Designing an antibody against an eL8/eL30/eS12/Gadd45 domain protein

The target is the ribosomal protein eL8/eL30/eS12/Gadd45 domain-containing protein of a Tissierellia bacterium.

Target sequence (residues unprefixed): MDKALTLLGFARKAGNIVSGTEALQDALMKKQIHFLYIAHDCSQASLRQLLRQATNIPMTMHYSRDELAQATGMRPRNAYGVTNRKMALAMAQEMEQGGKSVGKNTSL

Starting Fv (heavy chain H: and light chain L:, each numbered sequentially): VH: EVKLVESGGGLVQPGGSLKLSCATSGFTVNDYWMYWVRQNSEKRLEWVAFIAKKTDVIFYADIVKGRFTISRDNAKNTLYLQMSRLKSEDTAMYYCTRGVEMPISPTTDVLVDLDWGQGTLVTVSA VL: DIQMTQTTSSLSASLGDRVTISCRASQDVKKSLNWYQQKPDGTVKLLIFYANRLQSGVPSRFSGSGSGTDYSLTISNLEQEDIATYFCQQSDMIPYTFGGGTKLEIL

Predicted starting complex, target first:
């Protein structure tokens, strides 16, 4: 299993994941999200909305809805936010070490 | 005037590598969603990858994941596509496109591939 | 992925004619449907976005219609410069997908 997906599974078991449109929006506004997994098979509108709200947060679109749902054991969702800073840092490092893209929206 | 000019295409054997460039002028590349779109010999168009405006948020089509890397050089106003482990099915004309958010109401816009370059041909021949 | 189907791959018509090119999506694309013109030299231009919005600089003889899964491009009063291949594209769901194209020839 992909190491970054394994870390996402650990975050789920530790209670460190937020998902679902309203819960995620709220957590993003409260700056509780430190890494964001966005399903690459989401709608254009959903992606643009998340990018507008996720300022200075590392994020990836490497995985599908099915891959993310399987890794977390949660409902298929467009995005999953990681609330633990140390886990988020480990995820970003694993993505970069594996040659997978990690972006950050720094729009002012 | 908006311009997008692709270069770097050529003939390569399977397993080879190429780096495509898209030189842009008339706009700041970082302010727009940028795409690579390819057209095969059967004239079918297929998007390949995008990089979101003002971010390093990137998506790849499944068939190129792990082999292609999209990147943006803001100082040179240029978009790149690094292609590795090329296969015969990667043979295509590669277009660089500028994605623009177009208003459809006072509160809503849609993202559209507004401007296209002329393309650069990549041929992968066994 | 959303599959886009243009059933007619080639179409012949005369100058001054009116033609309609169809495009069907495998699921509702919520009017996020765009039309592109590719000239014989390979040049691609946006004609219509959001199903029926005419792009700036495109002649008004081009129009788009449709909703849900069924969309069409209509070209009225055909002119010589309309010799091209026309592609629909959905941009509702990632990945963005194109129809197979309809090549228009003028007799």
């Amino acid at each position: 299993m992909d190491k970054a997906l394994t870390l996402l599974g650990f975050a789920r078991k530790a209670g460190n994941i937020v998902s679902g449109t309203e819960a995620l929006q709220d957590a993003l506004m409260k700056k509780q999200i430190h890494f964001l997994y966005i399903a690459h098979d989401c709608s254009q509108a959903s992606l643009r909305q998340l990018l507008r709200q996720a300022t200075n947060i590392p994020m990836t679109m490497h995985y599908s809805r099915d891959e993310l749902a399987q890794a977390t054991g949660m409902r298929p969702r467009n995005a999953y936010g990681v609330t633990n800073r140390k886990m988020a840092l480990a995820m970003a490092q694993e993505m970069e070490q594996g040659g997978k893209s990690v972006g950050k929206n720094t729009s002012l | 005037e908006v311009k997008l000019v692709e270069s770097g295409g050529g003939l390569v054997q399977p397993g080879g590598s190429l780096k495509l460039s898209c030189a842009t002028s008339g706009f700041t590349v970082n302010d727009y969603w940028m795409y690579w779109v390819r057209q095969n010999s059967e004239k079918r168009l297929e998007w390949v990858a995008f990089i979101a405006k003002k971010t390093d948020v990137i998506f790849y089509a499944d068939i190129v994941k792990g082999r292609f890397t999209i990147s943006r050089d803001n100082a040179k106003n240029t978009l790149y596509l690094q292609m590795s482990r090329l296969k015969s099915e990667d043979t295509a004309m590669y277009y660089c496109t500028r994605g623009v958010e177009m208003p459809i109401s006072p509160t809503t816009d849609v993202l559209v591939d507004l401007d296209w370059g002329q393309g650069t041909l990549v041929t992968v021949s066994a | 992925d959303i599959q886009m189907t243009q059933t007619t791959s080639s179409l012949s018509a005369s100058l001054g004619d009116r033609v309609t090119i169809s495009c069907r999506a495998s699921q509702d694309v919520k009017k996020s449907l765009n039309w592109y013109q590719q000239k014989p030299d390979g040049t691609v231009k946006l004609l219509i976005f959001y199903a029926n919005r005419l792009q700036s600089g495109v002649p008004s003889r081009f129009s788009g219609s449709g909703s849900g899964t069924d969309y069409s491009l209509t070209i009225s009063n055909l002119e010589q410069e309309d010799i091209a291949t026309y592609f629909c594209q959905q941009s509702d769901m990632i990945p963005y997908t194109f129809g197979g194209g309809t090549k228009l020839e003028i007799l």

Nothing here was tested in an assay; all structures and effects on binding are a model's predictions.

What happens when H:Val110 in CDR-H3 is swapped to Trp? The variant is a far poorer predicted binder than the start. The valine only grazes the target's Arg48, and with tryptophan the complex cannot be placed reliably. The large ring may not fit here, so valine stays.

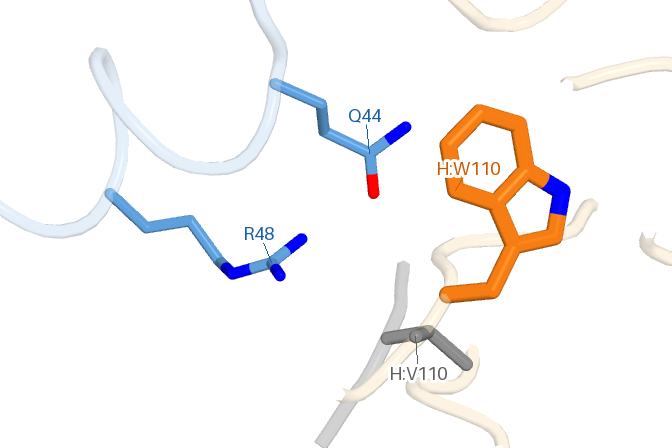
H:Val110 to Trp near Gln44 and Arg48, with the old side chain gray, the new one orange and target residues blue. The close-ups each come from a single predicted structure, whose polar contacts are dashed; a bond that most other predictions lack is treated as absent in the text.

How does H:Phe59 to Trp, in CDR-H2, fare? It is superior by the score and becomes the running best. Phenylalanine simply rests against His40 in a target loop. Tryptophan keeps that packing and adds hydrogen bonds to the histidine and its backbone, although L:Ile94 loses touch with His40. The likely advantage is a broad ring that also carries a hydrogen-bond donor.

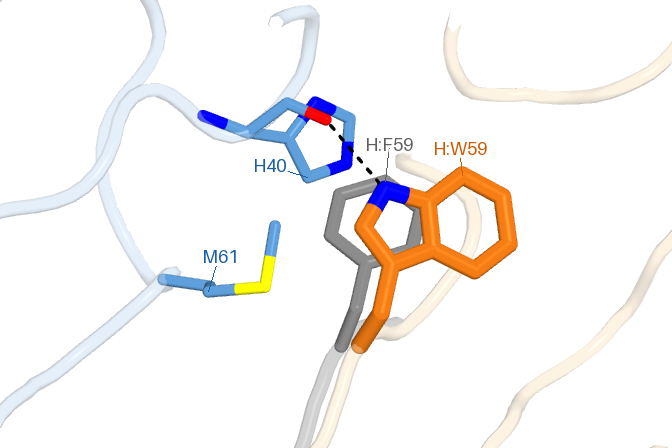
H:Phe59 to Trp beside His40 and Met61.

Can H:Phe50, also in CDR-H2, be changed to Lys? The swap gives a much poorer predicted binder and is dropped. Phenylalanine lies against the hydrophobic Leu47 and Met61, whereas the lysine variant has no dependable pose. Burying a charge against that greasy patch is probably costly.

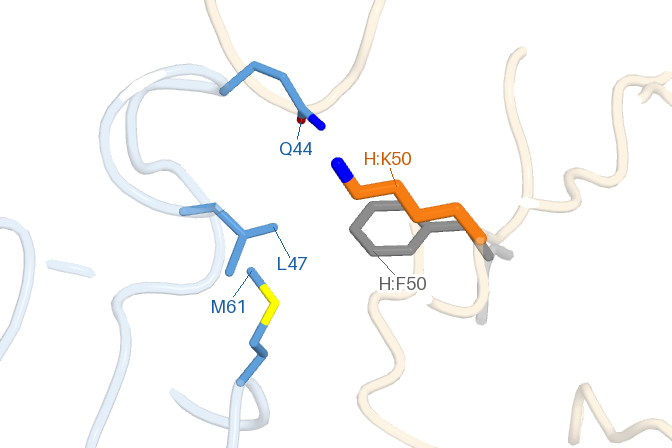
H:Phe50 to Lys, laid onto the earlier pose, with Gln44, Leu47 and Met61.

What about H:Trp59 to His? By the score, this is far inferior to the running best. The antibody docks differently, and the histidine hydrogen-bonds to Gln97 in place of tryptophan's contacts with His40. Since phenylalanine also sits against His40, a larger, more hydrophobic ring seems to be what holds this spot. Tryptophan remains.

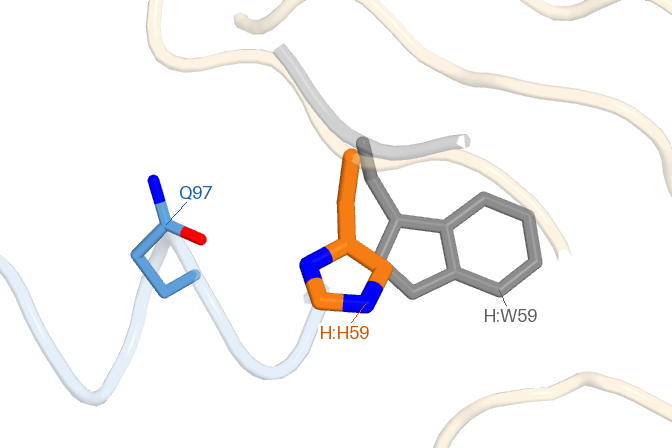
H:Trp59 to His with Gln97, the old binder laid onto the new pose.

Does H:Ile58 to Leu in CDR-H2 make a difference? Predicted binding is about the same, and the running best keeps isoleucine. That residue brushes Met61 and Ser101, while leucine settles against Ser101. Exchanging similar side chains at such a light contact appears to matter little.

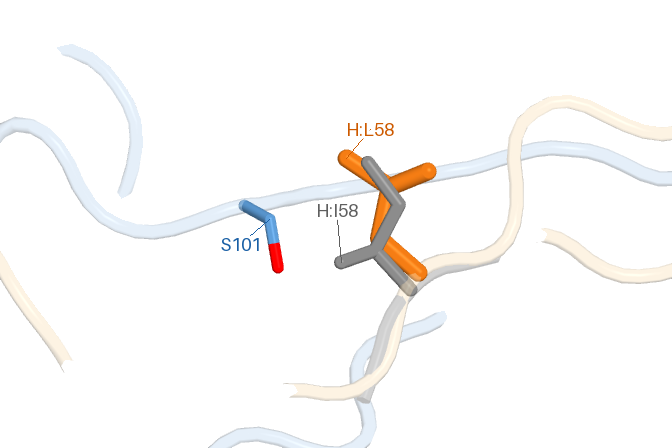
H:Ile58 to Leu next to Ser101.

What follows from L:Ile94 to Thr in CDR-L3? The result is a better predicted binder and the new running best. Isoleucine packs against Cys42, Gln44 and Leu47, with a main-chain hydrogen bond to Cys42. Threonine keeps that bond, packs against Asp41 instead, and adds hydrogen bonds to Gln44 and the Cys42 backbone, while L:Met93 loses its Cys42 contact. A hydroxyl on a branched side chain seems to suit this polar junction of loop and helix.

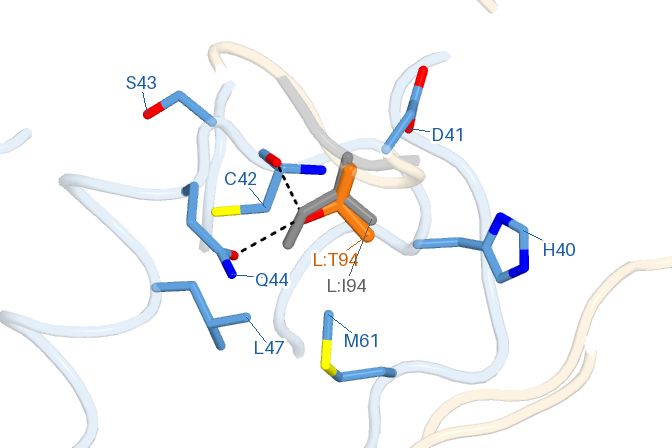
L:Ile94 to Thr among His40, Asp41, Cys42, Ser43, Gln44, Leu47 and Met61.

How does the design respond to L:Lys30 to Arg in CDR-L1? It becomes far inferior by the score, so lysine stays. The lysine has no lasting target contact, and arginine just reaches Ser43. Elsewhere, the backbone hydrogen bonds from H:Asp56 to Lys104 and from H:Tyr60 to His40 disappear, as does H:Leu111's packing on Gln44. These losses may account for the decline, but the local contacts do not explain why they occur.

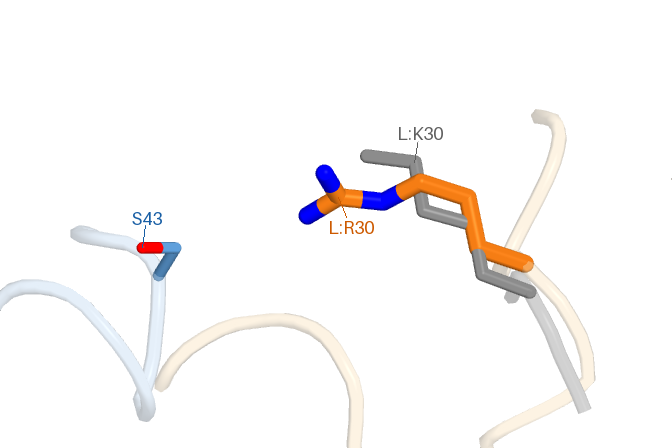
L:Lys30 to Arg near Ser43.

What is the effect of L:Thr94 to Ser? This variant is a far poorer predicted binder, and threonine is retained. Serine makes the same contacts with Asp41, Cys42 and Gln44, though the distant main-chain bond between H:Asp56 and Lys104 is lost. The local contacts offer no explanation. Perhaps the branching that threonine shares with isoleucine steadies the loop, so that a hydroxyl alone is not enough.

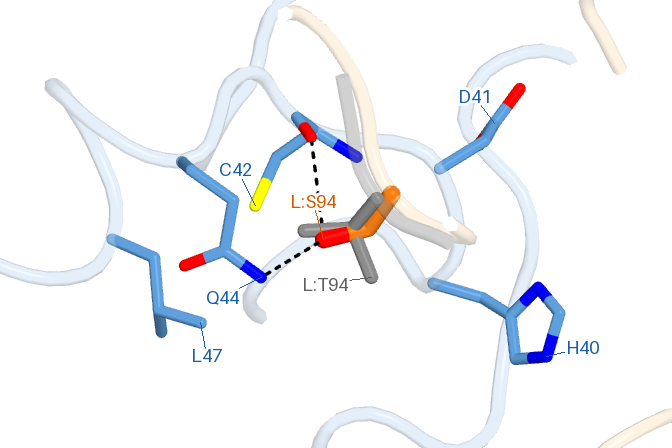
L:Thr94 to Ser with His40, Asp41, Cys42, Gln44 and Leu47.

Where does H:Lys53 to Glu, a charge reversal in CDR-H2, lead? It leads to a poorer predicted binder, which is set aside. Neither side chain touches the target consistently. H:Glu101 gains a salt bridge to Arg52 and L:Tyr96 loses its hydrogen bond to Gln44, so the effect looks indirect and its cause is unclear.

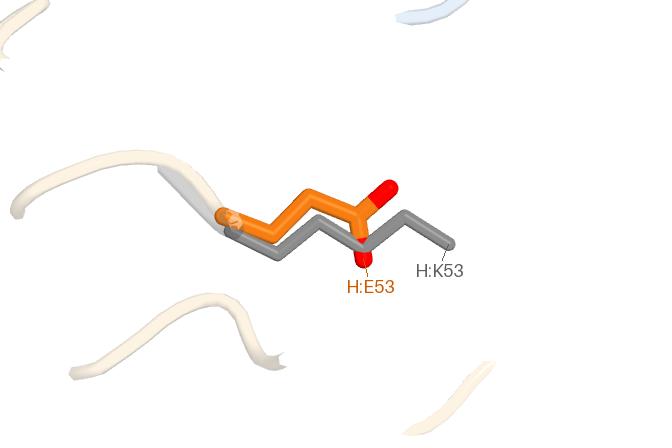
H:Lys53 to Glu, with no target residue close enough to draw.

And the neighboring H:Lys54 to Tyr? The score puts it far below the running best, which stands. Lysine lies against Ser107. Tyrosine makes many more contacts, hydrogen-bonding to Gln44 and Arg48, packing on Leu47, Arg48 and Leu51, and making backbone bonds with Thr106 and Ser107. But the pose shifts, pulling H:Phe50 off Leu47, H:Val57 off Leu51 and H:Trp59 off Met61. The new contacts apparently cannot repay the hydrophobic packing they displace.

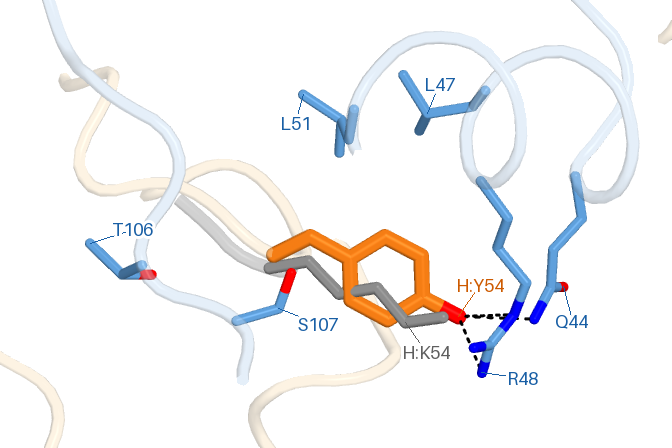
H:Lys54 to Tyr with Gln44, Leu47, Arg48, Leu51, Thr106 and Ser107, the old binder laid onto the new pose.

What does H:Glu101 to Lys do in CDR-H3? It makes the design a much poorer predicted binder. Glutamate packs against Arg48 and forms a salt bridge with it; with lysine, no convincing complex emerges. A positive charge facing Arg48 and nearby Arg52 probably turns attraction into repulsion. Glutamate is kept.

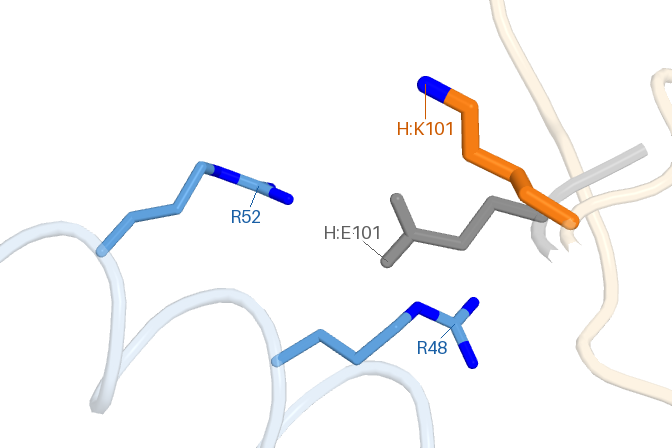
H:Glu101 to Lys facing Arg48 and Arg52.

How does L:Tyr96 to Ala in CDR-L3 compare? It is superior by the score and takes over as the running best. Tyrosine packs against Gln44 and hydrogen-bonds to it, whereas alanine hardly reaches it. H:Leu111 also leaves Gln44, but the L:Met93 backbone gains a hydrogen bond to it. Meanwhile H:Glu101 moves its salt bridge from Arg48 to Arg52, and H:Asp109 gains one to Arg52. Removing the ring may let the target helix settle more comfortably against both CDR3 loops.

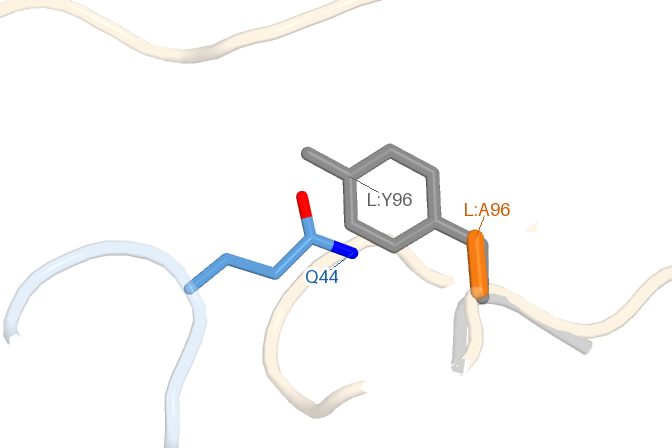
L:Tyr96 to Ala beside Gln44.

What comes of H:Trp33 to Arg in CDR-H1? A far poorer predicted binder results, and the swap is discarded. Tryptophan covers Leu47, Arg48 and Leu51 on the helix face, while the arginine variant finds no trustworthy pose. It likely both sacrifices hydrophobic cover for the leucines and repels Arg48.

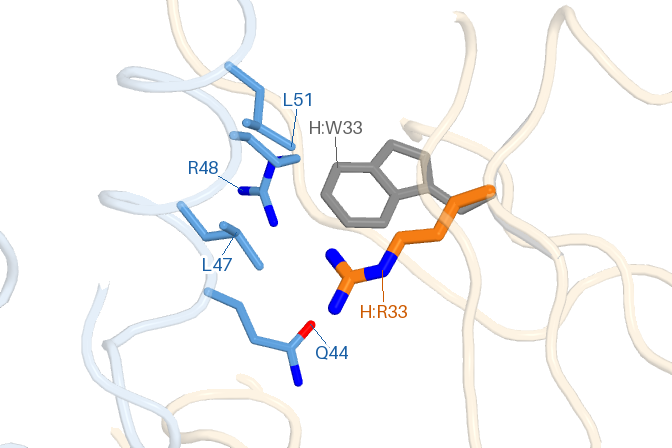
H:Trp33 to Arg, laid onto the earlier pose, with Gln44, Leu47, Arg48 and Leu51.

What if L:Pro95 in CDR-L3 is changed to Ile? The variant is far inferior by the score, so proline stays. Proline skims Gln44, and isoleucine skims His40. H:Trp59 gains packing on His62, H:Leu111 returns to Gln44 and H:Glu101 regains its Arg48 salt bridge, but H:Trp59 and H:Tyr60 lose their hydrogen bonds to His40. Proline's rigidity may preserve a loop shape that allows those bonds.

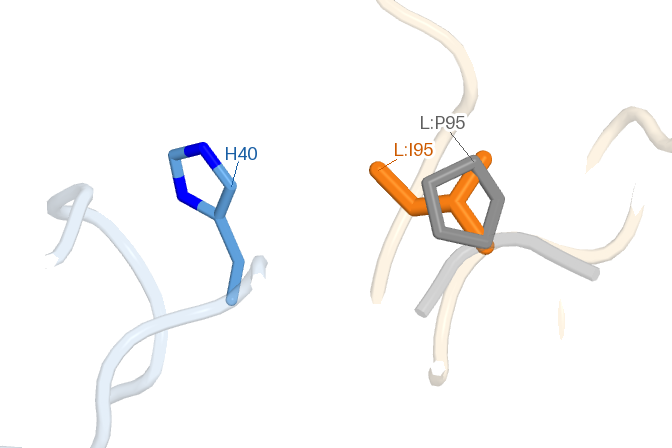
L:Pro95 to Ile near His40.

How do H:Lys54 to Gly and H:Ile58 to Lys in CDR-H2 fare together with H:Asp113 to Glu in CDR-H3? The combination is a better predicted binder and becomes the running best. H:Lys54 has no persistent contact by this stage, and glycine lightly touches Asn105 and Thr106. H:Lys58 brushes Met61 and Ser101 as isoleucine does, and neither acid at H:113 engages the target steadily. H:Asp56 gains a hydrogen bond to the Lys104 backbone. CDR-H2 may now fit the target's tail more closely, but no single swap can be credited.

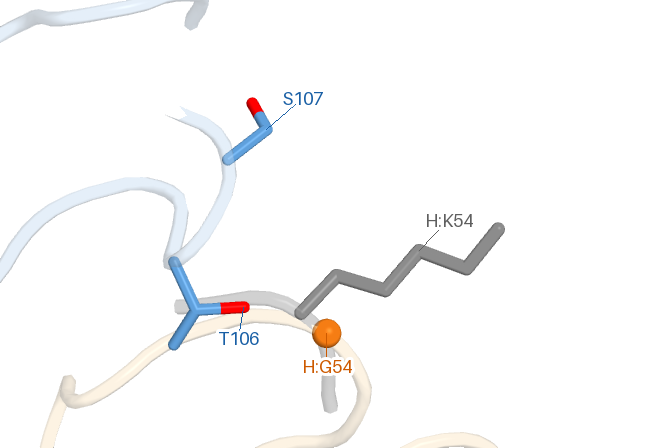
H:Lys54 to Gly with Thr106 and Ser107.

This design is the best overall, a far better predicted binder than the start, with a confidently modelled interface. It carries H:Gly54, H:Lys58, H:Trp59, H:Glu113, L:Thr94 and L:Ala96.

Its sequence: VH: EVKLVESGGGLVQPGGSLKLSCATSGFTVNDYWMYWVRQNSEKRLEWVAFIAKGTDVKWYADIVKGRFTISRDNAKNTLYLQMSRLKSEDTAMYYCTRGVEMPISPTTDVLVELDWGQGTLVTVSA VL: DIQMTQTTSSLSASLGDRVTISCRASQDVKKSLNWYQQKPDGTVKLLIFYANRLQSGVPSRFSGSGSGTDYSLTISNLEQEDIATYFCQQSDMTPATFGGGTKLEIL

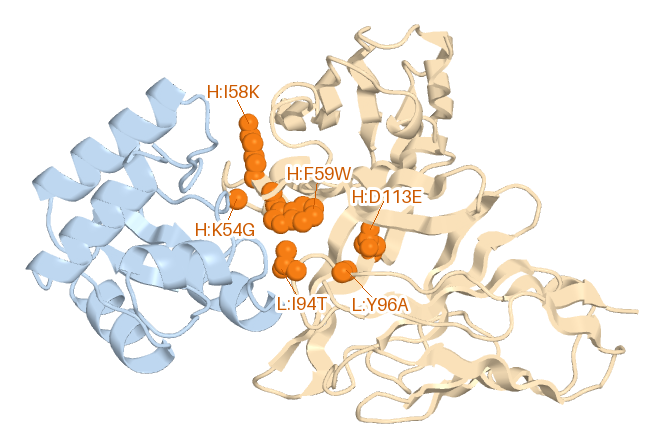
The final complex, target pale blue and binder pale orange, with side chains that differ from the start as orange spheres.

For this target, the predictions favor hydrophobic cover over Leu47, Leu51, Met59 and Met61, supplied by aromatic H:Trp33 and H:Phe50 with H:Val57 alongside. They favor acids at H:101 and H:109 opposite Arg48 and Arg52, and tryptophan at H:59, which both packs against His40 and hydrogen-bonds to it. Around Cys42 and Gln44, they prefer the branched, hydroxyl-bearing L:Thr94, proline at L:95 and a small residue at L:96, with the CDR-L3 backbone providing much of the hydrogen bonding. H:Asp56 holds the target's tail at Lys104.

The predictions argue against positive charges at H:33, H:50 and H:101, bulky rings at H:54 and H:110, histidine at H:59 and serine at L:94. They also counsel caution at L:Lys30 and H:Lys53, where swaps are predicted to weaken binding even though neither lysine holds the target directly.